# A minibinder for an arginine-rich helix on a glutaredoxin-domain protein

## The starting design and how it sits

The target is a glutaredoxin domain-containing protein from the red alga *Rhodosorus marinus*, and the sequence used may be one domain of it. The binder is a 92-residue minibinder built from helices and a small sheet. Structures and outcomes alike are computed: each effect comes from comparing a prediction model's scores for the interface, and nothing here is measured.

Target sequence: MAARNTEMIFKDCLRESVVIFCTSSCNSTREVRYELAVAREGIPGVRKSTVVHLDRIRGGRALRKYLVETTNVKSGPIVFIDGKLVGSADEVKRLYRAGELRGMIAEAVRKSRLRRGHSSSVQYDSQLPIVSQDA

Starting binder sequence: QLTEEQKKARRIFKRFKEVFEEEAEEGESEEEEDSGEIAAAIDNKNGEILEPYEYKSKNPKAVLPNLKKSKRIKKLIEEAKKEGFEIKIAAL

Here is the predicted structure of the unmutated complex.
Amino acid sequence: MAARNTEMIFKDCLRESVVIFCTSSCNSTREVRYELAVAREGIPGVRKSTVVHLDRIRGGRALRKYLVETTNVKSGPIVFIDGKLVGSADEVKRLYRAGELRGMIAEAVRKSRLRRGHSSSVQYDSQLPIVSQDA
Amino acid sequence: QLTEEQKKARRIFKRFKEVFEEEAEEGESEEEEDSGEIAAAIDNKNGEILEPYEYKSKNPKAVLPNLKKSKRIKKLIEEAKKEGFEIKIAAL
């Protein structure tokens, strides 16, 4: 099996601020999606959680095995925020109830914006105008 | 069996869902624009989800703000809060 392809797919998924790896039949994924949606509501520029259905994608079996081996989450959805493992449904629920989930998502969004802004402007001698009424 | 808390939440949320669907339908357009789902749920004071609900919308970007502005929806959310429940709405 091409293990580097699986790791590449995994890293590509983690480019998104919030990623849920799951199977289509998992009931606890519904609750996780809801908790994340409520927590992110109103954050400027936030995107929907990325849901990766391991039973529906090419190479999904290998990716699932990789995730179980690396995260030790053996059942239920596997959730990442800002490229960092949160855990499964119980951990997301705990963070939601504690009111911590929103801050984690907001931080992920802020870091994502800094990466894009830095990446997009470095390549050339920029003549981008200073915004806002000519500072 | 349902607890008394669950029975009360079910009654409150049933009324909310009826108004939600009326208001959401009024806000729909004939054309689909980035169709998607709007979620709602009634949670208890401990943050536990007692009952979830999903509404499929042709245009959630238009419908969701209208729901959040609705005086009828806001009133029901406040009434639920007085009874110890939180009703929340978010785009999935």

The binder lies mainly against a target helix running from R30 to R40, with a second contact area at Y96 and R97. This surface mixes positive charge (R30, R33, R40, R97) with aromatic Y34 and Y96, small nonpolar A37 and V38, and acidic E31, E35 and E41.

In the starting model, the binder's E54 forms a salt bridge with the target's R30, and its K68 forms one with E41. The binder's D43 hydrogen-bonds to Y96, and its I49 rests against Y34 between E31 and E35. At the far end of the sheet, the binder's A90 sits against A37 and V38, while the backbones of A91 and L92 hydrogen-bond to R40.

## Strands 1 and 2 over R30 and Y34

The opening candidate carries a single mutation, P52F, in strand 2 of the binder. P52 lies at the margin of the interface, only grazing the target's R30. With phenylalanine there, predicted affinity rises, and F52 joins the parent sequence. The new side chain lies against both R30 and Y34 of the target, while K68 loses its packing against E41. A likely reason is that a large aromatic ring covers more of this surface than proline can.

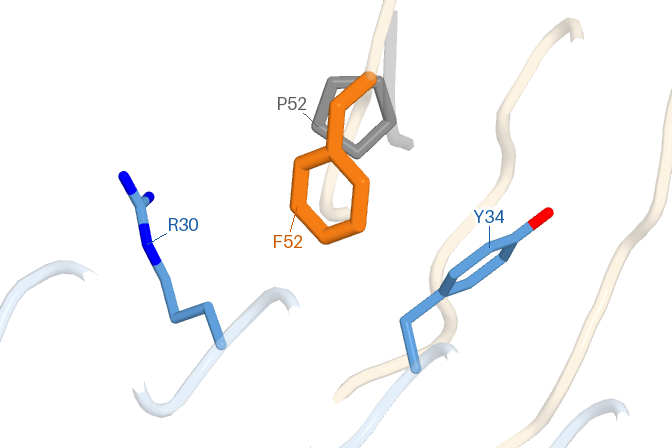
Close-up of P52F, with the old side chain in gray, the new one in orange and the target's R30 and Y34 in blue. Here and below, any dashes link polar atoms that lie close in one sampled model; only those that persist from model to model count as bonds in the text.

The next candidate combines A41G/K61L/K88E. In the parent sequence, A41 in strand 1 rests against the target's Y34, K61 in helix 2 has no lasting contact with the target, and K88 in strand 3 lies against V38. The trio is predicted to bind better, and all three mutations are carried forward. G41 now only brushes Y34, L61 still makes no steady contact, and E88 stays against V38. Nearby, D43 gains a hydrogen bond to Y34, I49 reaches Y96 and F52 reaches E31. Removing the methyl group at 41 may let the neighbors settle closer, but the three mutations are not separated.

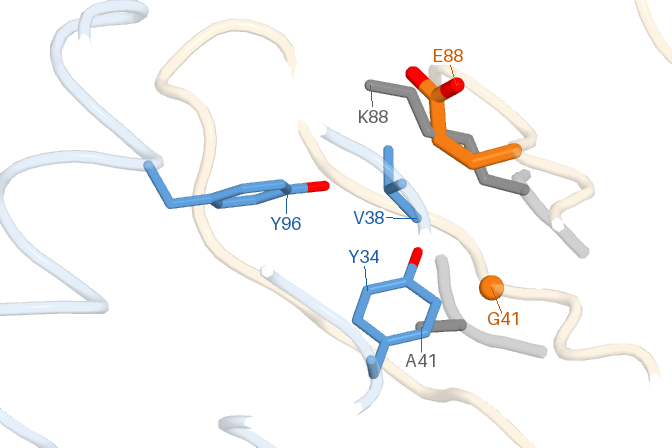
Close-up of K88E and A41G beside the target's Y34, V38 and Y96.

E37K/E54H/A90V touches all three strands. The binder's E37 forms a salt bridge with the target's R33, E54 forms one with R30, and A90 packs among A37, V38 and E41. The combination is computed to be strongly unfavorable, so the parent sequence stands. K37 places a positive charge close to R30 and R33, H54 keeps a hydrogen bond to the backbone of R30, and V90 now meets Y34, A37 and V38. Repulsion between like charges at 37 is a plausible contributor, though the blame cannot be assigned within the trio.

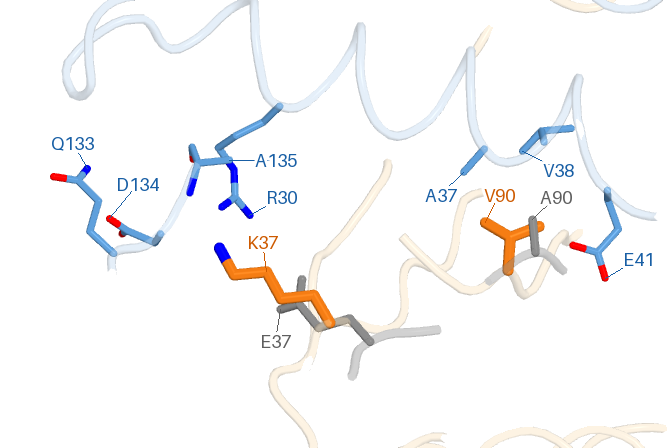
Close-up of A90V and E37K with the target's R30, A37, V38, E41, Q133, D134 and A135.

## Strand 3 beside A37 and V38

A90K tests strand 3 alone. The parent's A90 is a small side chain tucked against the target's A37, V38 and E41. Predicted affinity falls sharply, and the mutation is dropped. The model no longer places the complex reliably, so no new contacts can be read. The likely problem is a long, charged side chain where a small nonpolar one had been.

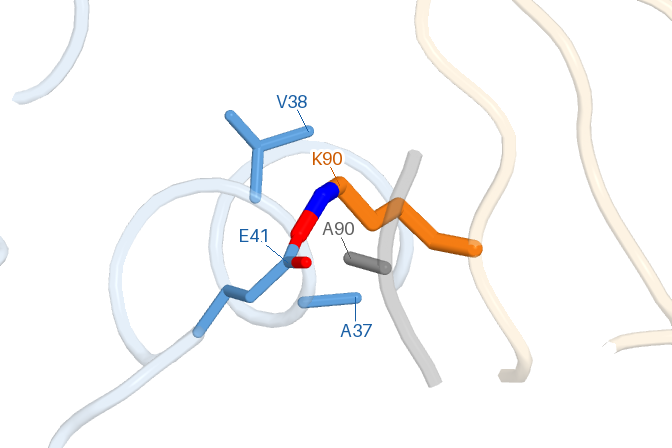
Close-up of A90K with the target's A37, V38 and E41.

E88W, also a single mutation, sits two residues earlier in the same strand, where E88 lies against the target's V38. Predicted binding is far weaker, and E88 stays. W88 does touch more of the target, meeting Y34 as well as V38, and E54 and L92 also pick up contacts with Y34. Against that, E37 loses its salt bridge with R33, D43 its hydrogen bond to Y34, and I49 its packing on E35. The bulk of tryptophan probably disturbs its surroundings more than its own contacts repay.

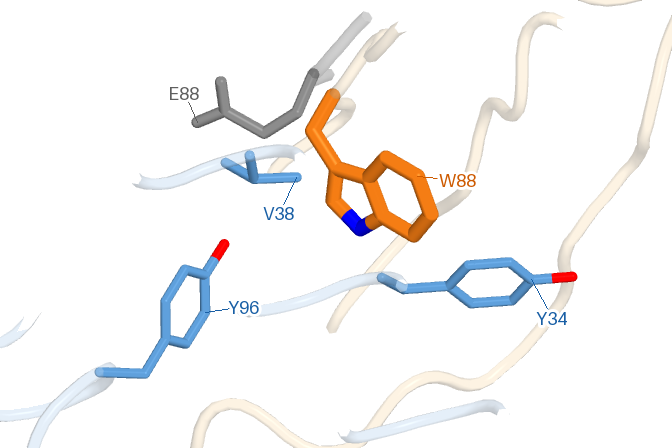
Close-up of E88W with the target's Y34, V38 and Y96.

## The arginine contacts and the loop beside R97

E37R/N46T/E54I changes both acidic residues that face arginines, E37 opposite the target's R33 and E54 opposite R30, along with N46, a loop residue that grazes R97. This candidate is predicted to bind much worse, and none of it is kept. Its pose is too uncertain to give contacts. Losing two negative charges from an arginine-rich surface is a reasonable explanation, with the share of N46T unknown.

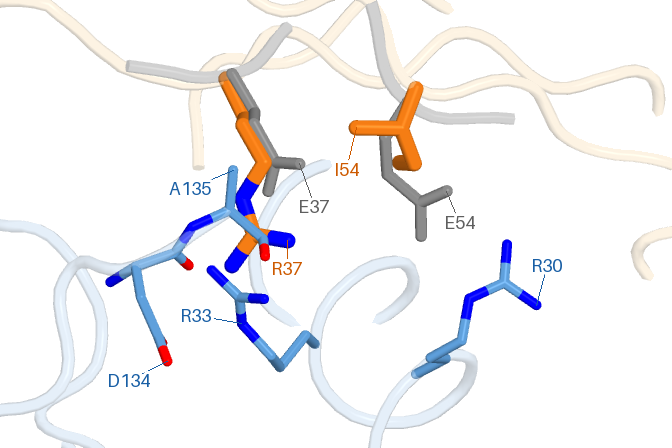
Close-up of E37R and E54I, laid onto the parent's pose, with the target's R30, R33, D134 and A135.

N46Q looks at that loop position by itself, exchanging one uncharged polar side chain for a slightly longer one beside the target's R97. Predicted affinity is essentially unchanged, and the parent keeps N46. The backbone of Q46 hydrogen-bonds to R97. Because that bond does not use the side chain, it makes sense that the swap matters little.

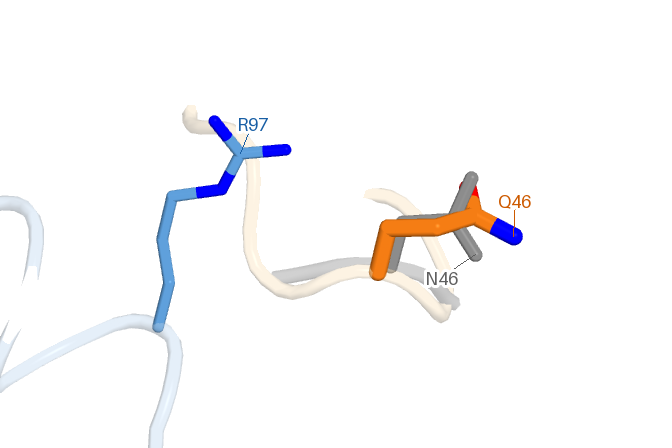
Close-up of N46Q with the target's R97.

E54K/E88K/L92F spans two strands and the end of the chain. In the parent, E54 pairs with R30 of the target, E88 lies against V38, and L92 packs on R33 while its backbone hydrogen-bonds to R40. The net predicted effect is negligible, and the parent is retained. K54 has no steady contact, K88 still lies against V38, and F92 adds Y34 to the contacts L92 had. The salt bridge from E37 to R33 and the hydrogen bond from D43 to Y34 disappear, as does that from the backbone of A91 to R40. The wider reach of F92 may offset some of these losses, but the contacts alone do not explain so even a result.

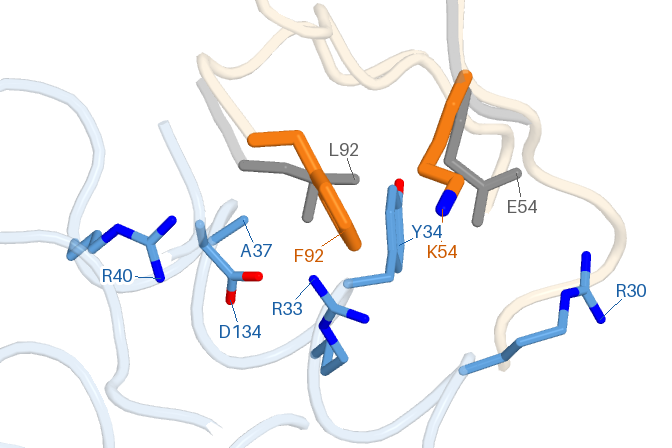
Close-up of L92F and E54K with the target's R30, R33, Y34, A37, R40 and D134.

## Strand edges around Y34, V38 and E41

D43I/E88L/A91K places one mutation in strand 1 and two in strand 3. D43 hydrogen-bonds to the target's Y34 and Y96, E88 lies against V38, and the backbone of A91 hydrogen-bonds to R40 and E41. The candidate is computed to be unfavorable, and the parent sequence is unchanged. I43 merely skims the two tyrosines, L88 keeps V38 and gains a backbone hydrogen bond to Y34, and K91 keeps only its backbone bond to R40. Isoleucine's side chain cannot hydrogen-bond as aspartate's does, which may account for part of the loss.

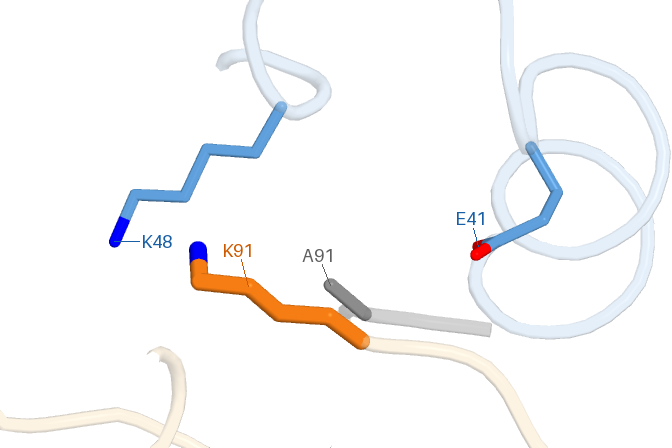
Close-up of A91K with the target's E41 and K48.

A40V/E88K pairs a slightly larger nonpolar residue in strand 1 with a reversal of charge in strand 3. A40 lies at the fringe of Y34 on the target, and E88 rests against V38. Predicted binding is stronger, so V40 and K88 both enter the parent sequence, the latter restoring the starting residue. Neither position changes its contacts: V40 still just reaches Y34 and K88 still lies against V38. The one gain is packing of E54 on R30, in addition to their salt bridge. The contacts do not really explain the improvement, or which mutation drives it.

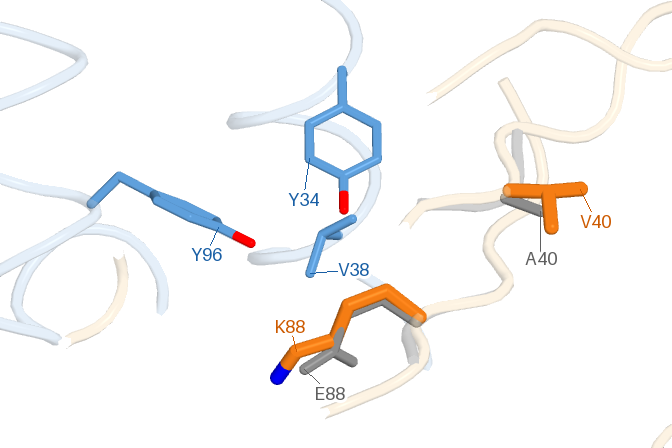
Close-up of E88K and A40V with the target's Y34, V38 and Y96.

G41W/Y53W/A90M adds larger side chains in all three strands. G41 just meets the target's Y34, Y53 skirts R30, and A90 is nestled against A37, V38 and E41. Predicted affinity drops steeply, and the parent is kept. W41 packs on Y34 and V38, W53 shifts to the edge of Y34, and M90 holds all of alanine's contacts. Meanwhile, D43 loses its hydrogen bond to Y34, and I49 loses E31 and Y96. Crowding from the added bulk is a likely cause, though this trio cannot say where it matters most.

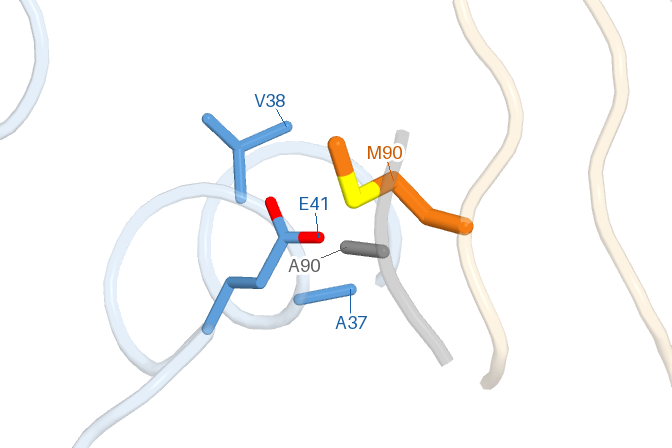
Close-up of A90M with the target's A37, V38 and E41.

## F52, strand 1 and the foot of strand 3

N46S/E48A/F52M changes two loop residues that graze the target's R97, plus F52, which packs on R30, E31 and Y34 and makes a backbone hydrogen bond to R30. This candidate is predicted to bind worse, and F52 remains with its loop neighbors. S46 and A48 still only graze R97. M52 touches the same three target residues, but its backbone bond to R30 is gone, and so is the packing of E54 there. Losing the aromatic ring may matter at 52, although the loop mutations could contribute.

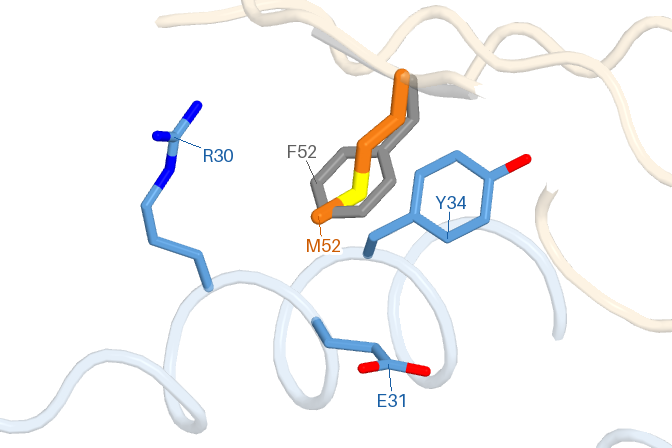
Close-up of F52M with the target's R30, E31 and Y34.

E37Y/G41Y puts two tyrosines into strand 1. E37 holds the salt bridge to the target's R33, and G41 sits lightly beside Y34. The pair is computed to be highly unfavorable, and the parent carries on. No trustworthy pose emerges, so contacts cannot be compared. The lost charge opposite R33 and the added bulk at 41 are both credible causes, and they cannot be told apart.

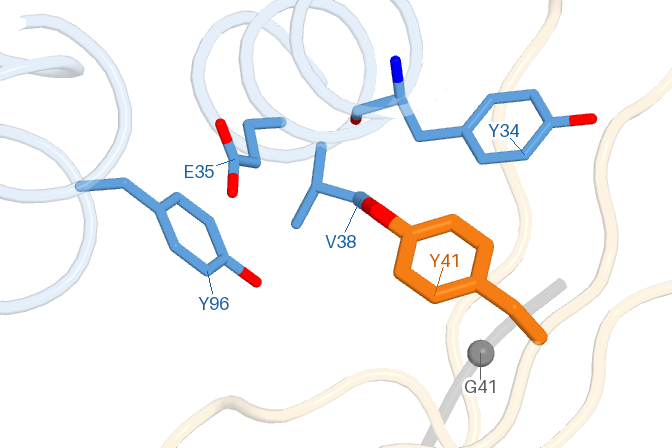
Close-up of G41Y with the target's Y34, E35, V38 and Y96.

A90M now appears without companions, replacing the alanine that fits against the target's A37, V38 and E41. On its own, it makes predicted binding much weaker, and A90 is retained. M90 still packs on A37 and V38 but no longer on E41. I49 loses E31, E54 loses its packing on R30, and the backbone of A91 loses its hydrogen bond to E41. Since methionine is also nonpolar, size is the more likely difficulty.

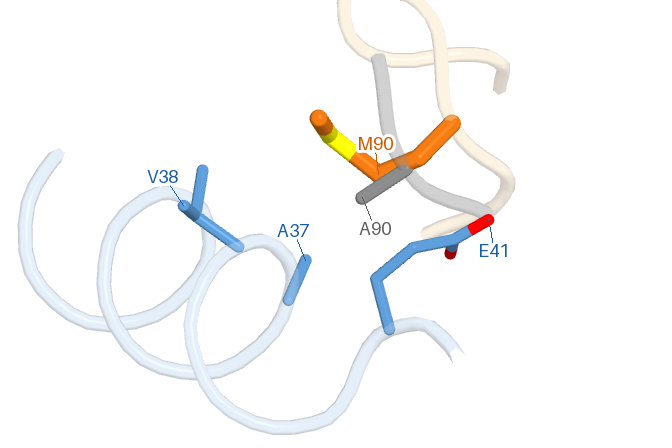
Close-up of A90M, as a single mutation, with the target's A37, V38 and E41.

V40A/G41A returns two strand 1 positions to their starting residues. In the parent, V40 and G41 both lie at the margin of the target's Y34. Predicted affinity falls by a wide margin, so valine and glycine stay. A40 remains marginal, while A41 packs on Y34, as does L92. D43 gives up its hydrogen bond to Y34, I49 its contact with Y96, and F52 its contact with E31. Even one added methyl group at 41 may be enough to disturb these neighbors, but the loss of V40 is not separated from it.

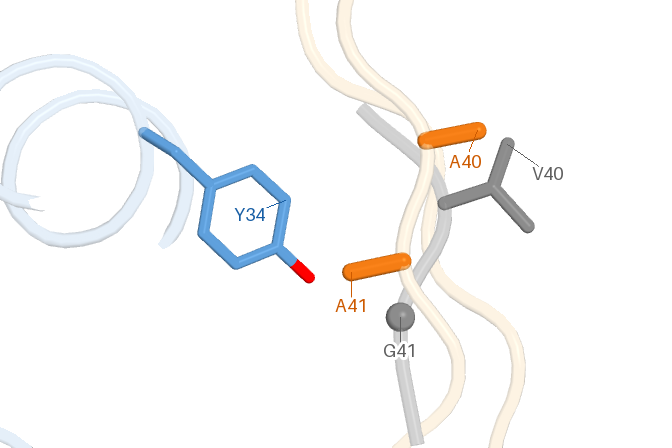
Close-up of G41A and V40A with the target's Y34.

## The E41 side and strand 1

L64K/A91M works near the target's E41. L64 in helix 2 barely reaches that glutamate, while A91 in strand 3 hydrogen-bonds to R40 and E41 through its backbone. The outcome is predicted to be level with the parent, which is left as it is. K64 forms a salt bridge with E41, and M91 keeps both backbone bonds. Perhaps the extra positive charge adds little because K68 already pairs with E41.

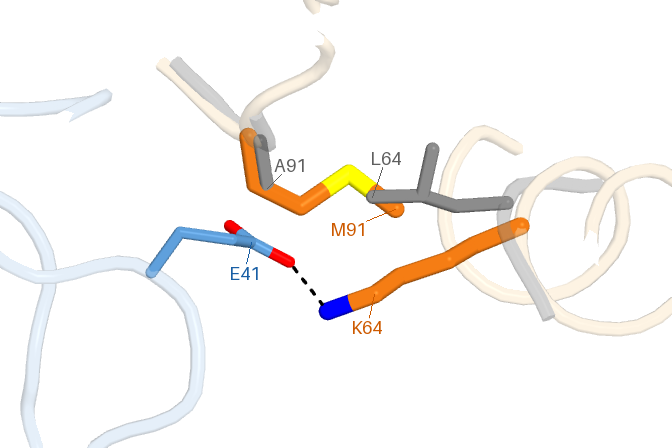
Close-up of A91M and L64K with the target's E41.

E37L/A39V/N46R alters strand 1 and the following loop. E37 is paired with the target's R33, A39 packs on Y34, and N46 skims R97. Predicted binding is drastically weaker, and all three parent residues stay. The interface is not modelled with enough confidence to list contacts. Leucine cannot replace glutamate's charge opposite R33, and N46R adds a positive charge near R97; either could hurt, and A39V is not isolated.

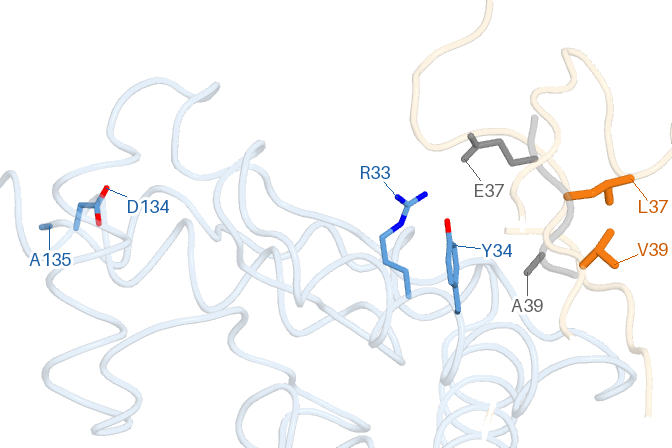
Close-up of E37L and A39V with the target's R33, Y34, D134 and A135.

G41L/L64R/K68R joins strand 1 to helix 2. G41 lies beside the target's Y34, L64 just reaches E41, and K68 both packs on E41 and forms a salt bridge with it. The combination is predicted to bind far worse, leaving the parent intact. Again, the pose is too unsure to interpret. Arginine at 68 retains the positive charge, so bulk at 41 is a more natural suspect, though an unproven one.

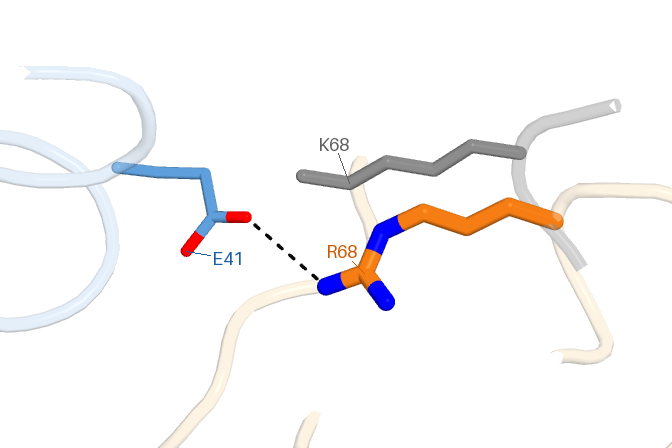
Close-up of K68R with the target's E41.

## What this target wants from a binder

The best design overall is the parent sequence that took in A40V/E88K. It differs from the start by A40V, A41G, P52F and K61L, and its predicted affinity is far higher.

Final binder sequence: QLTEEQKKARRIFKRFKEVFEEEAEEGESEEEEDSGEIAVGIDNKNGEILEFYEYKSKNPLAVLPNLKKSKRIKKLIEEAKKEGFEIKIAAL

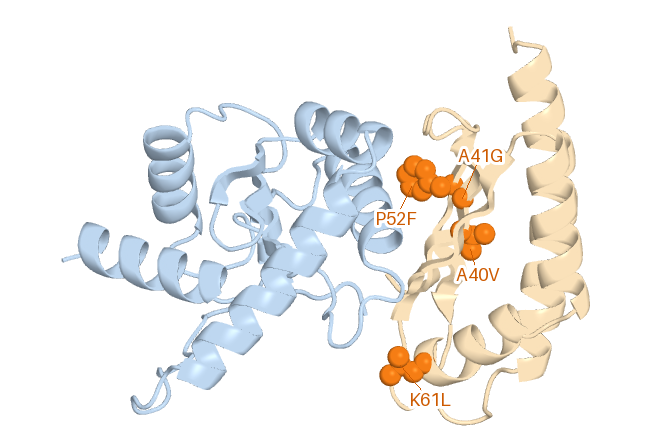
The whole final complex, with the target pale blue, the binder pale orange and the side chains that differ from the start shown as orange spheres.

The clearest lesson concerns position 90. The predictions favor a small alanine against the target's A37 and V38, since lysine and methionine each cause a large predicted loss on their own. Valine appears only in a losing combination. Position 52 favors a broad aromatic side chain over R30 and Y34: phenylalanine helps by itself, and methionine appears only in a weaker trio.

Acidic residues suit the arginine side of the helix. Every candidate that replaces E37, opposite R33, fares far worse, but always alongside other mutations. The case for E54, opposite R30, is softer, because lysine there is tolerated in one combination. D43, which hydrogen-bonds to Y34 and Y96, is best kept, on the evidence of one losing trio. At E41, a positive charge at 68 is a sensible match, and a second at 64 brings no clear gain.

Glycine at 41 is favored beside Y34. Alanine, leucine, tyrosine and tryptophan all appear there in much weaker candidates, though never alone. V40 and L61 arrive in improved combinations, so their individual value remains open. At 88, lysine and glutamate both serve beside V38, whereas tryptophan alone is strongly unfavorable. Position 46 accepts glutamine without a clear change, and A91 works through its backbone, so neither is an obvious source of gain.

Overall, the predictions favor negative charge facing the arginines, an aromatic at 52 and small residues where the strands run close to the helix. They advise against positive charge near R30 and R33, and against bulk at 90 and probably at 41. More contacts do not guarantee stronger predicted binding: a large side chain can gain its own contacts while its neighbors lose theirs.